Side-chain replacements in an antibody against a FeoC domain protein

A methionine at the very start of the target chain offers an antibody both a flexible, oily side chain and backbone groups free to hydrogen bond. It lies beside a largely helical surface of the target, an HTH-type FeoC domain-containing transcriptional regulator from Alteromonadales.

The target sequence is: MILKALSDYIQTQQRVEEKDLLKHFRLKQSGLAPMIEILIAHGHIQKTINNRGENLPAQVFYSWKEVKVIPMTAVI

The starting antibody Fv is: VH: EVQLVQSGAEVKKPGASVKVSCKASGYTFTTYFMHWVRQAPGQGLEWIGGILPKNGYAFYRRKFQGRVTMTADTSTSTVYMELSSLRSEDTAVYYCARFNIERLDSFDYWGQGTLVTVSS VL: DVQVTQSPSSLSASVGDRVTITCRSSQSVQRFFGKILLSWYLHKPGKAPQLLIYEASNRASGVPDRFSGSGSGTDFTLTISSLQPEDFATYYCQQAGSLSITFGQGTKVEIK

Structure prediction before any mutation:
């Protein structure tokens, strides 16, 4: 399953630049973006943008987040 | 109501190609993966691959790589699966199935199936 | 690919019987966001497959409570607590924890 493959790779790397993710999976940004948004919505992957100044393109990173399981009785 | 309606039965000769359609309604078509699964006579279910209509990217089981092409037409909410170089063992009922993206775990809705018969 | 094998391949039962079907995975079924990617489907000839159980143990919408799923790792079970006439069908387990999605070979439940 492609979504699990993307997630597993990001989890293994802990933090990965978008350009490296695109290269590894042989995807274009337009192909990656809709799939990664599904993963972000599930709470274990965070997108961050590193602005490097006016003369350099921004870097996009995806990082793995350990989201603690909240027991049903503990939420209330 | 989610509905997946497939094209009608097809009879093909070996070496030909077949293109099966799956028209979706009742949900946001572009955001759900659509997969294809087949069942040959007397056999179990076999996964073929899937496509995400929003980006048009498809992924296939290795067994089918090079013979299968999946496409999506967002204007008609329709997914297509084309299988080429048909053999008699490709005779099967072909199903489209929606993958649940809220849970990421299972196929929650299926088309009615399309019988493809490959005979000389 | 992760292989899943069902047992038995077929069984005969009467209305009201308790039916148990097992699914064994060649590798531990990996979790995805904490979810066990193991599902069960009912399939009747001439009809589309129907989702019964997702995430190993959760009933799909509209599925009667006589259907239950359990298990983790490599061993999973579908139980029908009191078989009904509409339950005579072929049942499939399915894993999605690997790159490929794979189904068990099926278990045909027949009337005795």
């Amino acid at each position: 399953m492609i979504l699990k493959a993307l997630s597993d790779y990001i989890q293994t790397q802990q933090r990965v630049e978008e350009k490296d993710l695109l290269k590894h999976f042989r995807l274009k940004q337009s192909g990656l973006a809709p799939m990664i948004e599904i993963l972000i919505a599930h709470g274990h992957i965070q997108k961050t943008i590193n602005n490097r100044g006016e003369n350099l393109p921004a870097q996009v990173f995806y990082s793995w987040k350990e989201v603690k399981v909240i027991p049903m009785t503990a939420v209330i | 109501e989610v509905q997946l309606v497939q094209s009608g039965a097809e009879v093909k000769k070996p070496g030909a190609s077949v293109k099966v359609s799956c028209k979706a309604s009742g949900y946001t078509f572009t955001t759900y993966f659509m997969h294809w699964v087949r069942q040959a006579p007397g056999q179990g279910l076999e996964w073929i691959g899937g496509i995400l209509p929003k980006n048009g990217y498809a992924f296939y089981r290795r067994k089918f790589q090079g013979r299968v092409t999946m496409t999506a037409d967002t204007s008609t909410s329709t997914v297509y699966m084309e299988l080429s170089s048909l053999r008699s063992e490709d005779t099967a009922v072909y199903y489209c199935a929606r993958f649940n993206i809220e849970r990421l775990d299972s196929f929650d809705y299926w088309g009615q199936g399309t019988l493809v018969t490959v005979s000389s | 690919d992760v292989q899943v094998t069902q047992s038995p391949s077929s069984l005969s039962a009467s209305v009201g019987d308790r039916v148990t079907i097992t699914c064994r995975s060649s590798q531990s079924v990996q979790r995805f966001f904490g979810k066990i990617l193991l599902s069960w489907y009912l399939h009747k000839p001439g009809k589309a497959p129907q989702l019964l159980i997702y995430e190993a143990s959760n009933r799909a919408s509209g599925v009667p409570d006589r259907f239950s799923g359990s298990g983790s790792g490599t061993d999973f079970t579908l139980t029908i607590s009191s078989l009904q006439p509409e339950d005579f069908a072929t049942y499939y387990c399915q894993q999605a924890g690997s790159l490929s999605i794979t189904f068990g070979q099926g278990t045909k439940v027949e009337i005795k």

Every structure and binding outcome here is predicted by computer, not measured. HC and LC mark the antibody's heavy and light chains, each numbered sequentially, and residues with neither label belong to the target. Each trial makes a replacement in the incumbent, the best design so far, and is judged against it.

We begin in CDR-H2 with HC p.Tyr57Ile. The tyrosine rests against Leu27 and Gly31 and hydrogen bonds to the backbone of Lys28. Carrying this replacement, the binder is predicted to attach about as firmly as before, so the incumbent stays. Isoleucine keeps only the Gly31 contact, which suggests that the ring and its hydrogen bond bring little net benefit.

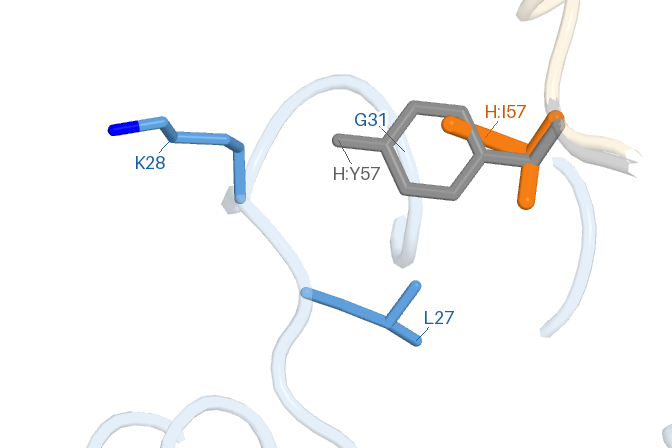
HC p.Tyr57Ile, with the old side chain in gray, the new one in orange, and target residues Leu27, Lys28 and Gly31 in blue. Each close-up shows one of several predicted models, with close polar atoms joined by dashes; the text goes by what most predictions agree on, which may be fewer bonds.

LC p.Ser100Met enlarges a CDR-L3 serine that only grazes Met1. Relative to the incumbent, it makes the predicted interaction much weaker and is discarded. The variant cannot be placed reliably on the target, so no contacts explain the loss. Perhaps the loop lacks room for a long side chain.

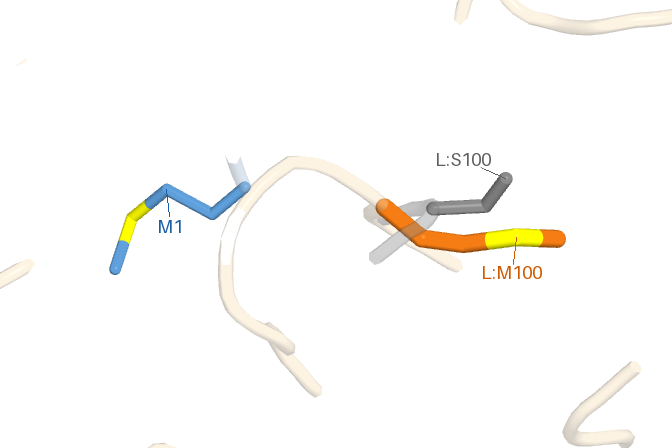
LC p.Ser100Met, overlaid on the earlier pose beside Met1.

In the same loop, LC p.Gly97Pro replaces a glycine whose backbone hydrogen bonds to Lys4. In the model, this mutant looks like a big step backward, and its position on the target is uncertain. Proline restricts backbone geometry and has no amide hydrogen, and either feature could upset the loop.

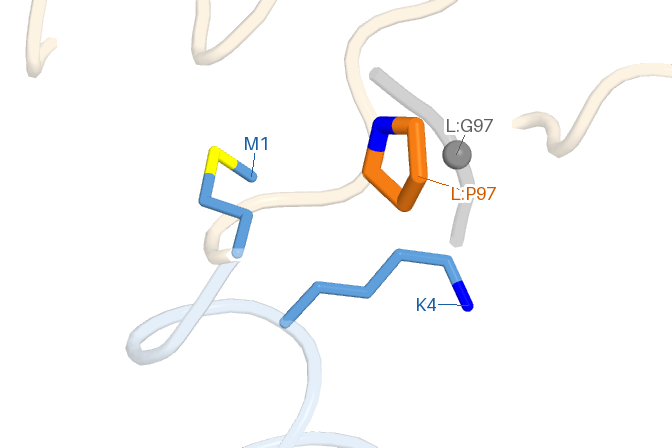
LC p.Gly97Pro, overlaid on the earlier pose with Met1 and Lys4.

HC p.Phe59Ile changes a CDR-H2 ring that lies against Ile2. With isoleucine here, the binder is expected to attach far less firmly. No dependable arrangement emerges, but a shorter, branched side chain may fail to reach the surface that the ring covers.

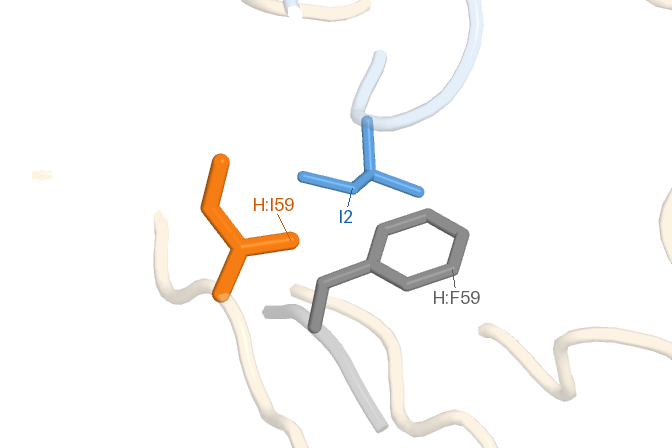
HC p.Phe59Ile beside target Ile2.

LC p.Phe33Gly acts on a CDR-L1 phenylalanine nestled among Leu39, His42, His44 and Trp64. The computed interaction becomes much weaker than the incumbent's, and the model finds no trustworthy fit. Glycine probably leaves this patch uncovered while also loosening the loop. The starting design remains the incumbent.

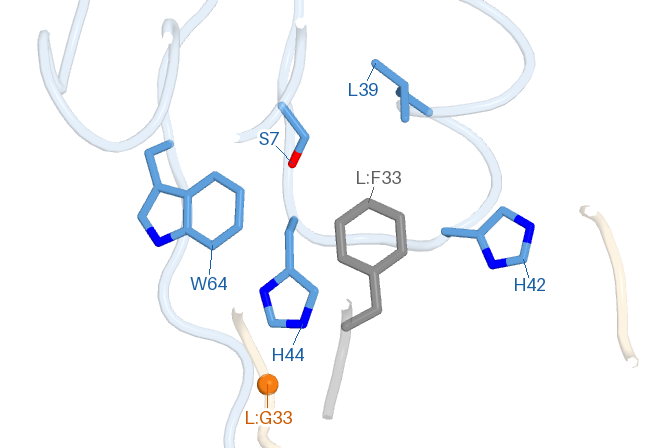
LC p.Phe33Gly, overlaid on the earlier pose with Ser7, Leu39, His42, His44 and Trp64.

LC p.Gly97Asp returns to the glycine that bonds to Lys4 through its backbone. This mutant looks like a large improvement in the prediction and becomes the incumbent. The aspartate makes a backbone-to-backbone hydrogen bond with Met1, while LC Leu99 loses its own. Lys4 gains packing from LC Gln30 and LC Leu37 and a hydrogen bond from the backbone of LC Arg31. The benefit probably comes from this resettling around the target's N-terminus. A negative charge near Lys4 may help too, although no salt bridge appears.

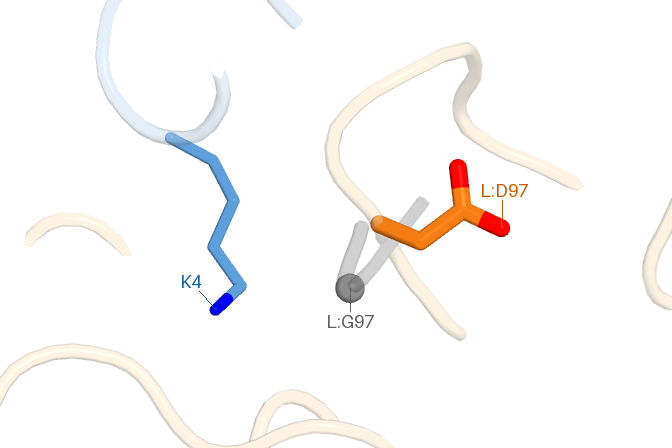
LC p.Gly97Asp beside target Lys4.

LC p.Phe32Tyr adds a hydroxyl to a CDR-L1 ring that touches Met1, Leu3, Lys4, Ser7 and Leu39. Carrying it, the binder is predicted to hold on far less firmly. The tyrosine keeps Lys4 and meets His42 with packing and a hydrogen bond, but leaves its other partners. The hydroxyl seems to displace the ring from a snug, largely nonpolar seat, at a cost the new bond does not repay.

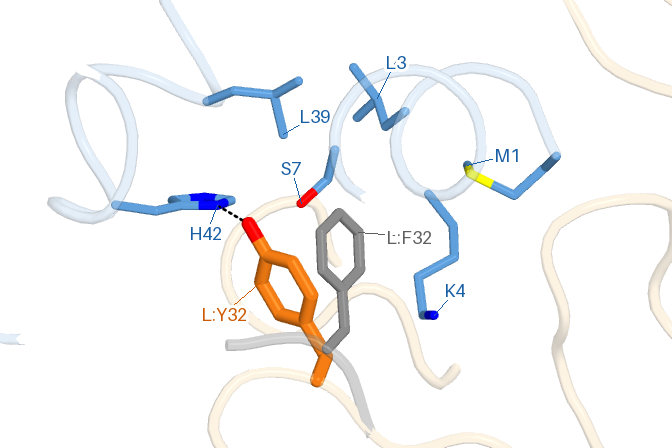
LC p.Phe32Tyr among Met1, Leu3, Lys4, Ser7, Leu39 and His42.

HC p.Phe59Met puts a flexible chain in place of the ring against Ile2. Relative to the incumbent, the modelled interaction is weaker. Methionine reaches both Met1 and Ile2, but HC Ile101 loses its contact with Ile38 elsewhere. Since isoleucine also falls short here, the position seems to need an aromatic shape as well as hydrophobicity.

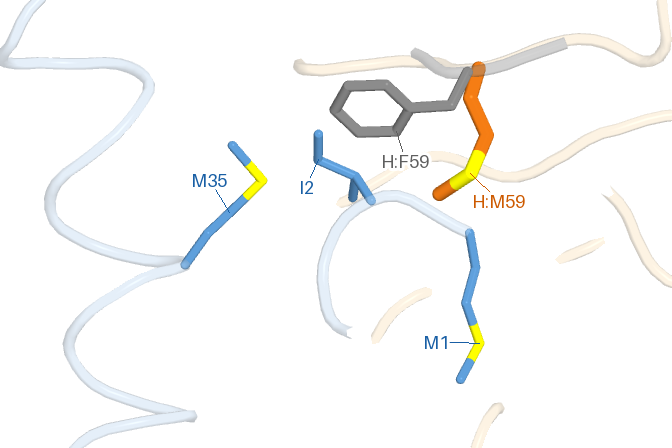
HC p.Phe59Met with Met1, Ile2 and Met35.

LC p.Leu99Met alters a CDR-L3 leucine that now only brushes Met1. Honestly, the prediction looks like a wash, and the leucine stays. Methionine makes the same glancing contact, so neither side chain appears to contribute much.

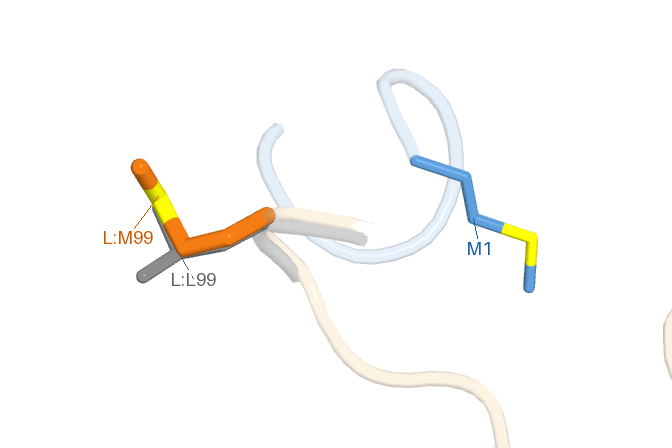
LC p.Leu99Met near target Met1.

In CDR-H3, HC p.Arg103Leu replaces an arginine in marginal contact with His42. The resulting binder is expected to attach much less firmly, and no reliable complex is found. So light a contact does not explain the result. The arginine may support the loop's shape or keep it facing the solvent.

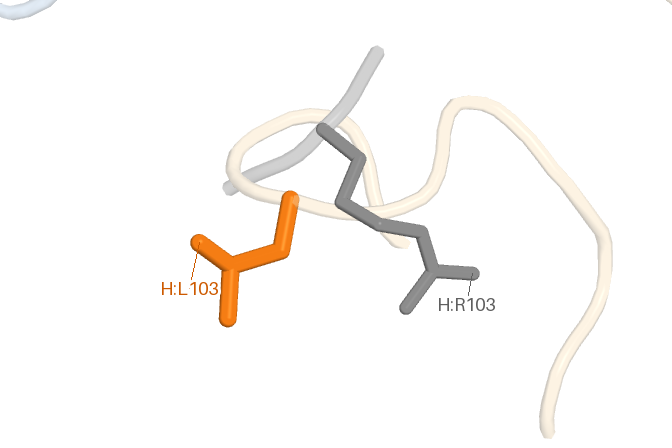
HC p.Arg103Leu, overlaid on the earlier pose, with no target residue near enough to draw.

HC p.Tyr57Ile is now tried alongside LC Asp97, a background in which the tyrosine touches only Leu27. The replacement makes the predicted interaction stronger and joins the incumbent. Isoleucine sits against Gly31 instead, where a compact side chain may suit the exposed helix surface. It made that contact in the earlier, neutral trial too, but the tyrosine then had more to give up. The worth of a replacement can thus depend on changes in the other chain.

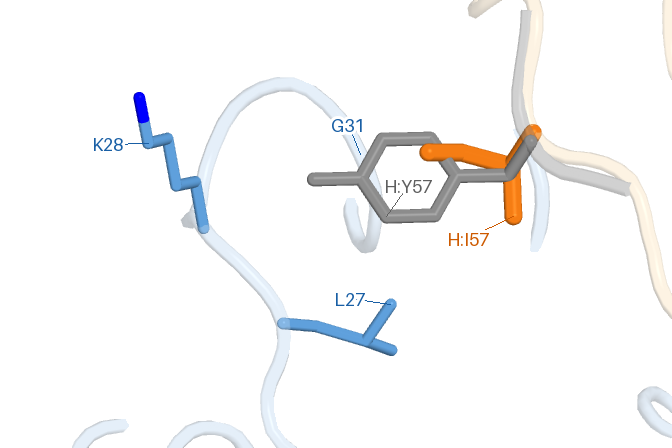
HC p.Tyr57Ile with Leu27, Lys28 and Gly31.

HC p.Phe99Asp changes the CDR-H3 ring that leans on Met1. Computationally, this mutant looks like a long step backward. Aspartate has no lasting contact with the target. HC Trp47, HC Ile57 and HC Arg103 pick up Met1, Leu27 and Leu3 respectively, but HC Leu52 leaves Pro34, and HC Ile101 loses both Ile38 and its backbone bond to His42. A charge is probably a poor neighbor for the methionine side chain, and the wider interface seems to shift in response.

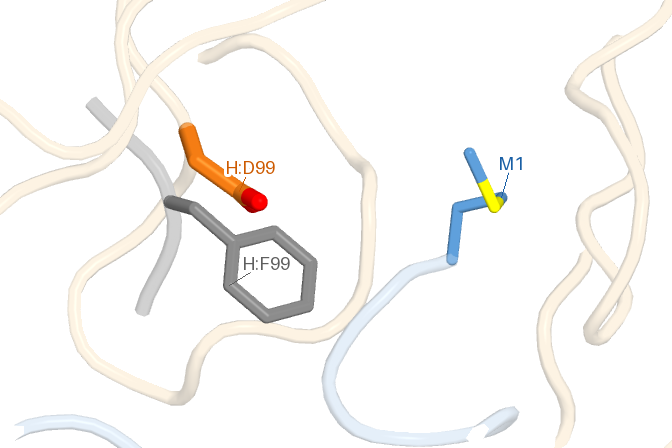
HC p.Phe99Asp with target Met1.

HC p.Asn55Gln lengthens a CDR-H2 asparagine that touches Gly31 and Pro34 and hydrogen bonds to the Gly31 backbone. With glutamine, the binder is predicted to attach less firmly. The new side chain meets Ser30 and Pro34 without that bond, and HC Lys54 loses Pro34. The extra methylene likely carries the amide past its partner.

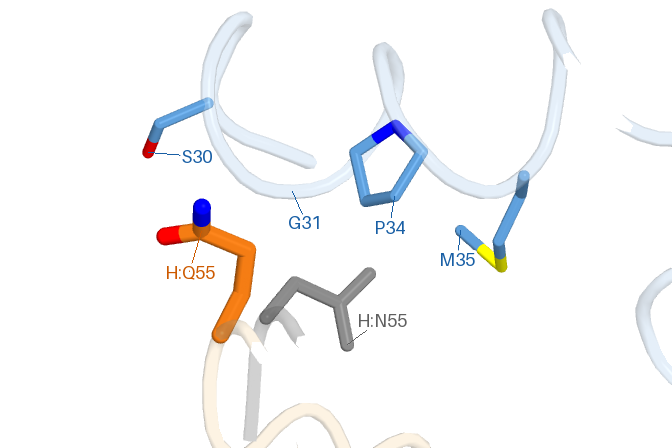
HC p.Asn55Gln with Ser30, Gly31, Pro34 and Met35.

HC p.Phe99Tyr gives the ring against Met1 a hydroxyl. The computed interaction is neither clearly stronger nor weaker, so the incumbent keeps phenylalanine. Tyrosine preserves the Met1 contact. Set beside the aspartate result, this suggests that the ring matters and that there is room for a hydroxyl.

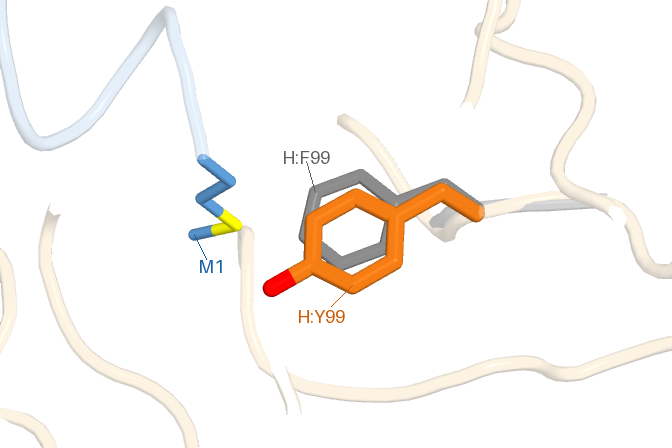
HC p.Phe99Tyr beside target Met1.

LC p.Phe33Tyr makes the same chemical change in the ring amid Leu39, His42, His44 and Trp64. As modelled, this mutant looks like a step backward. Tyrosine keeps the histidines and Trp64 and adds packing and a hydrogen bond to Ser7, but loses Leu39. The nonpolar contact may be worth more than the polar one.

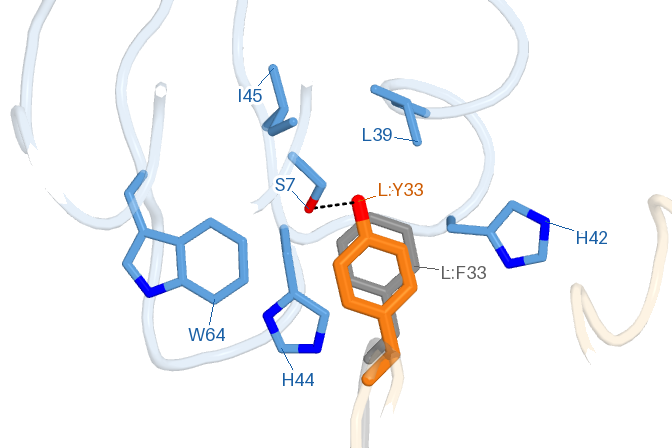
LC p.Phe33Tyr among Ser7, Leu39, His42, His44, Ile45 and Trp64.

LC p.Phe33Leu offers those same partners of the phenylalanine an aliphatic side chain. Carrying it, the binder is expected to attach less firmly. Leucine also keeps His42, His44 and Trp64 while missing Leu39, and a new hydrogen bond from LC Gln30 to Lys4 does not make up the difference. Phenylalanine seems to have the size and shape to span the whole patch.

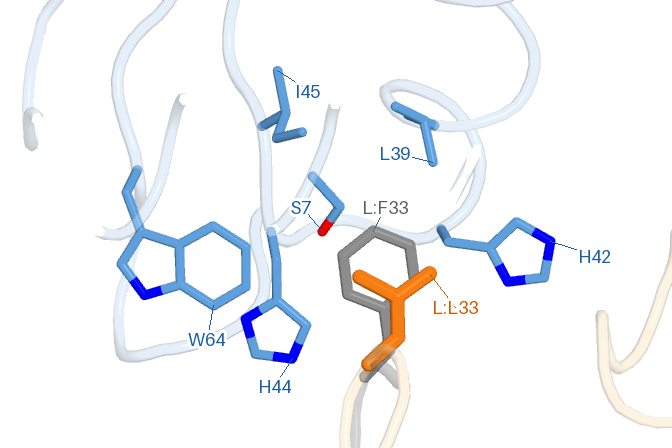
LC p.Phe33Leu among Ser7, Leu39, His42, His44, Ile45 and Trp64.

LC p.Phe32His exchanges the ring touching Met1, Leu3, Lys4, Ser7 and Leu39 for an imidazole. Relative to the incumbent, the predicted interaction is far weaker, with no placement certain enough to inspect. As with tyrosine, a more polar ring probably suits this seat poorly.

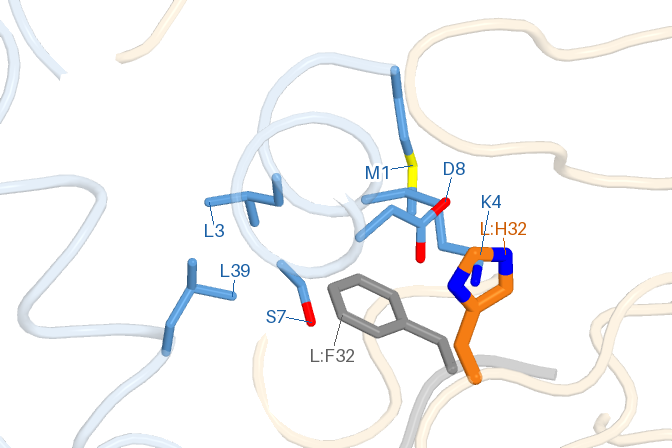
LC p.Phe32His, overlaid on the earlier pose with Met1, Leu3, Lys4, Ser7, Asp8 and Leu39.

The best design overall carries HC p.Tyr57Ile / LC p.Gly97Asp. It is predicted to bind far better than the starting antibody, although confidence in its modelled interface is only moderate.

Its sequence is: VH: EVQLVQSGAEVKKPGASVKVSCKASGYTFTTYFMHWVRQAPGQGLEWIGGILPKNGIAFYRRKFQGRVTMTADTSTSTVYMELSSLRSEDTAVYYCARFNIERLDSFDYWGQGTLVTVSS VL: DVQVTQSPSSLSASVGDRVTITCRSSQSVQRFFGKILLSWYLHKPGKAPQLLIYEASNRASGVPDRFSGSGSGTDFTLTISSLQPEDFATYYCQQADSLSITFGQGTKVEIK

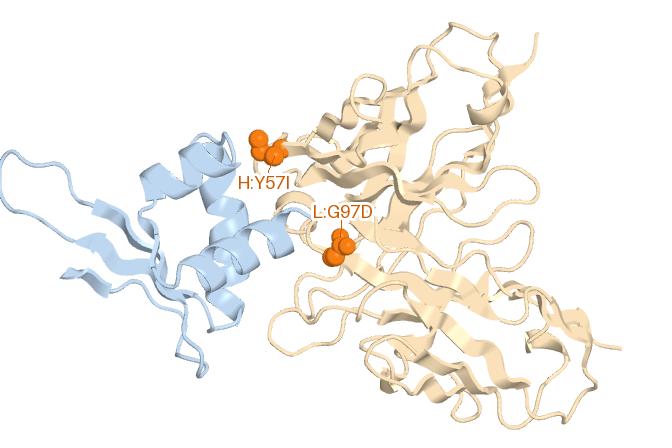
The final complex, with the target in pale blue, the binder in pale orange, and the side chains changed from the start as orange spheres.

The predictions favor a binder that covers this target's nonpolar patches with aromatic rings. Phenylalanine does best of the residues tried at LC 32, between the N-terminal residues and Leu39, at LC 33, spanning Leu39 to Trp64, and at HC 59, against Ile2. At HC 99, either phenylalanine or tyrosine serves against Met1. Around these rings, the models favor aspartate at LC 97, with CDR-L3 bonded to the Met1 backbone and CDR-L1 gathered around Lys4. At Gly31 they favor the short amide of HC Asn55 and, once LC Asp97 is present, the compact HC Ile57.

They disfavor polar rings at LC 32 and LC 33, smaller side chains at LC 33, aliphatic ones at HC 59, aspartate at HC 99, a longer amide at HC 55 and proline at LC 97. They also counsel keeping LC Ser100 and HC Arg103, however lightly these touch the target, and against trading close nonpolar packing for an extra hydrogen bond.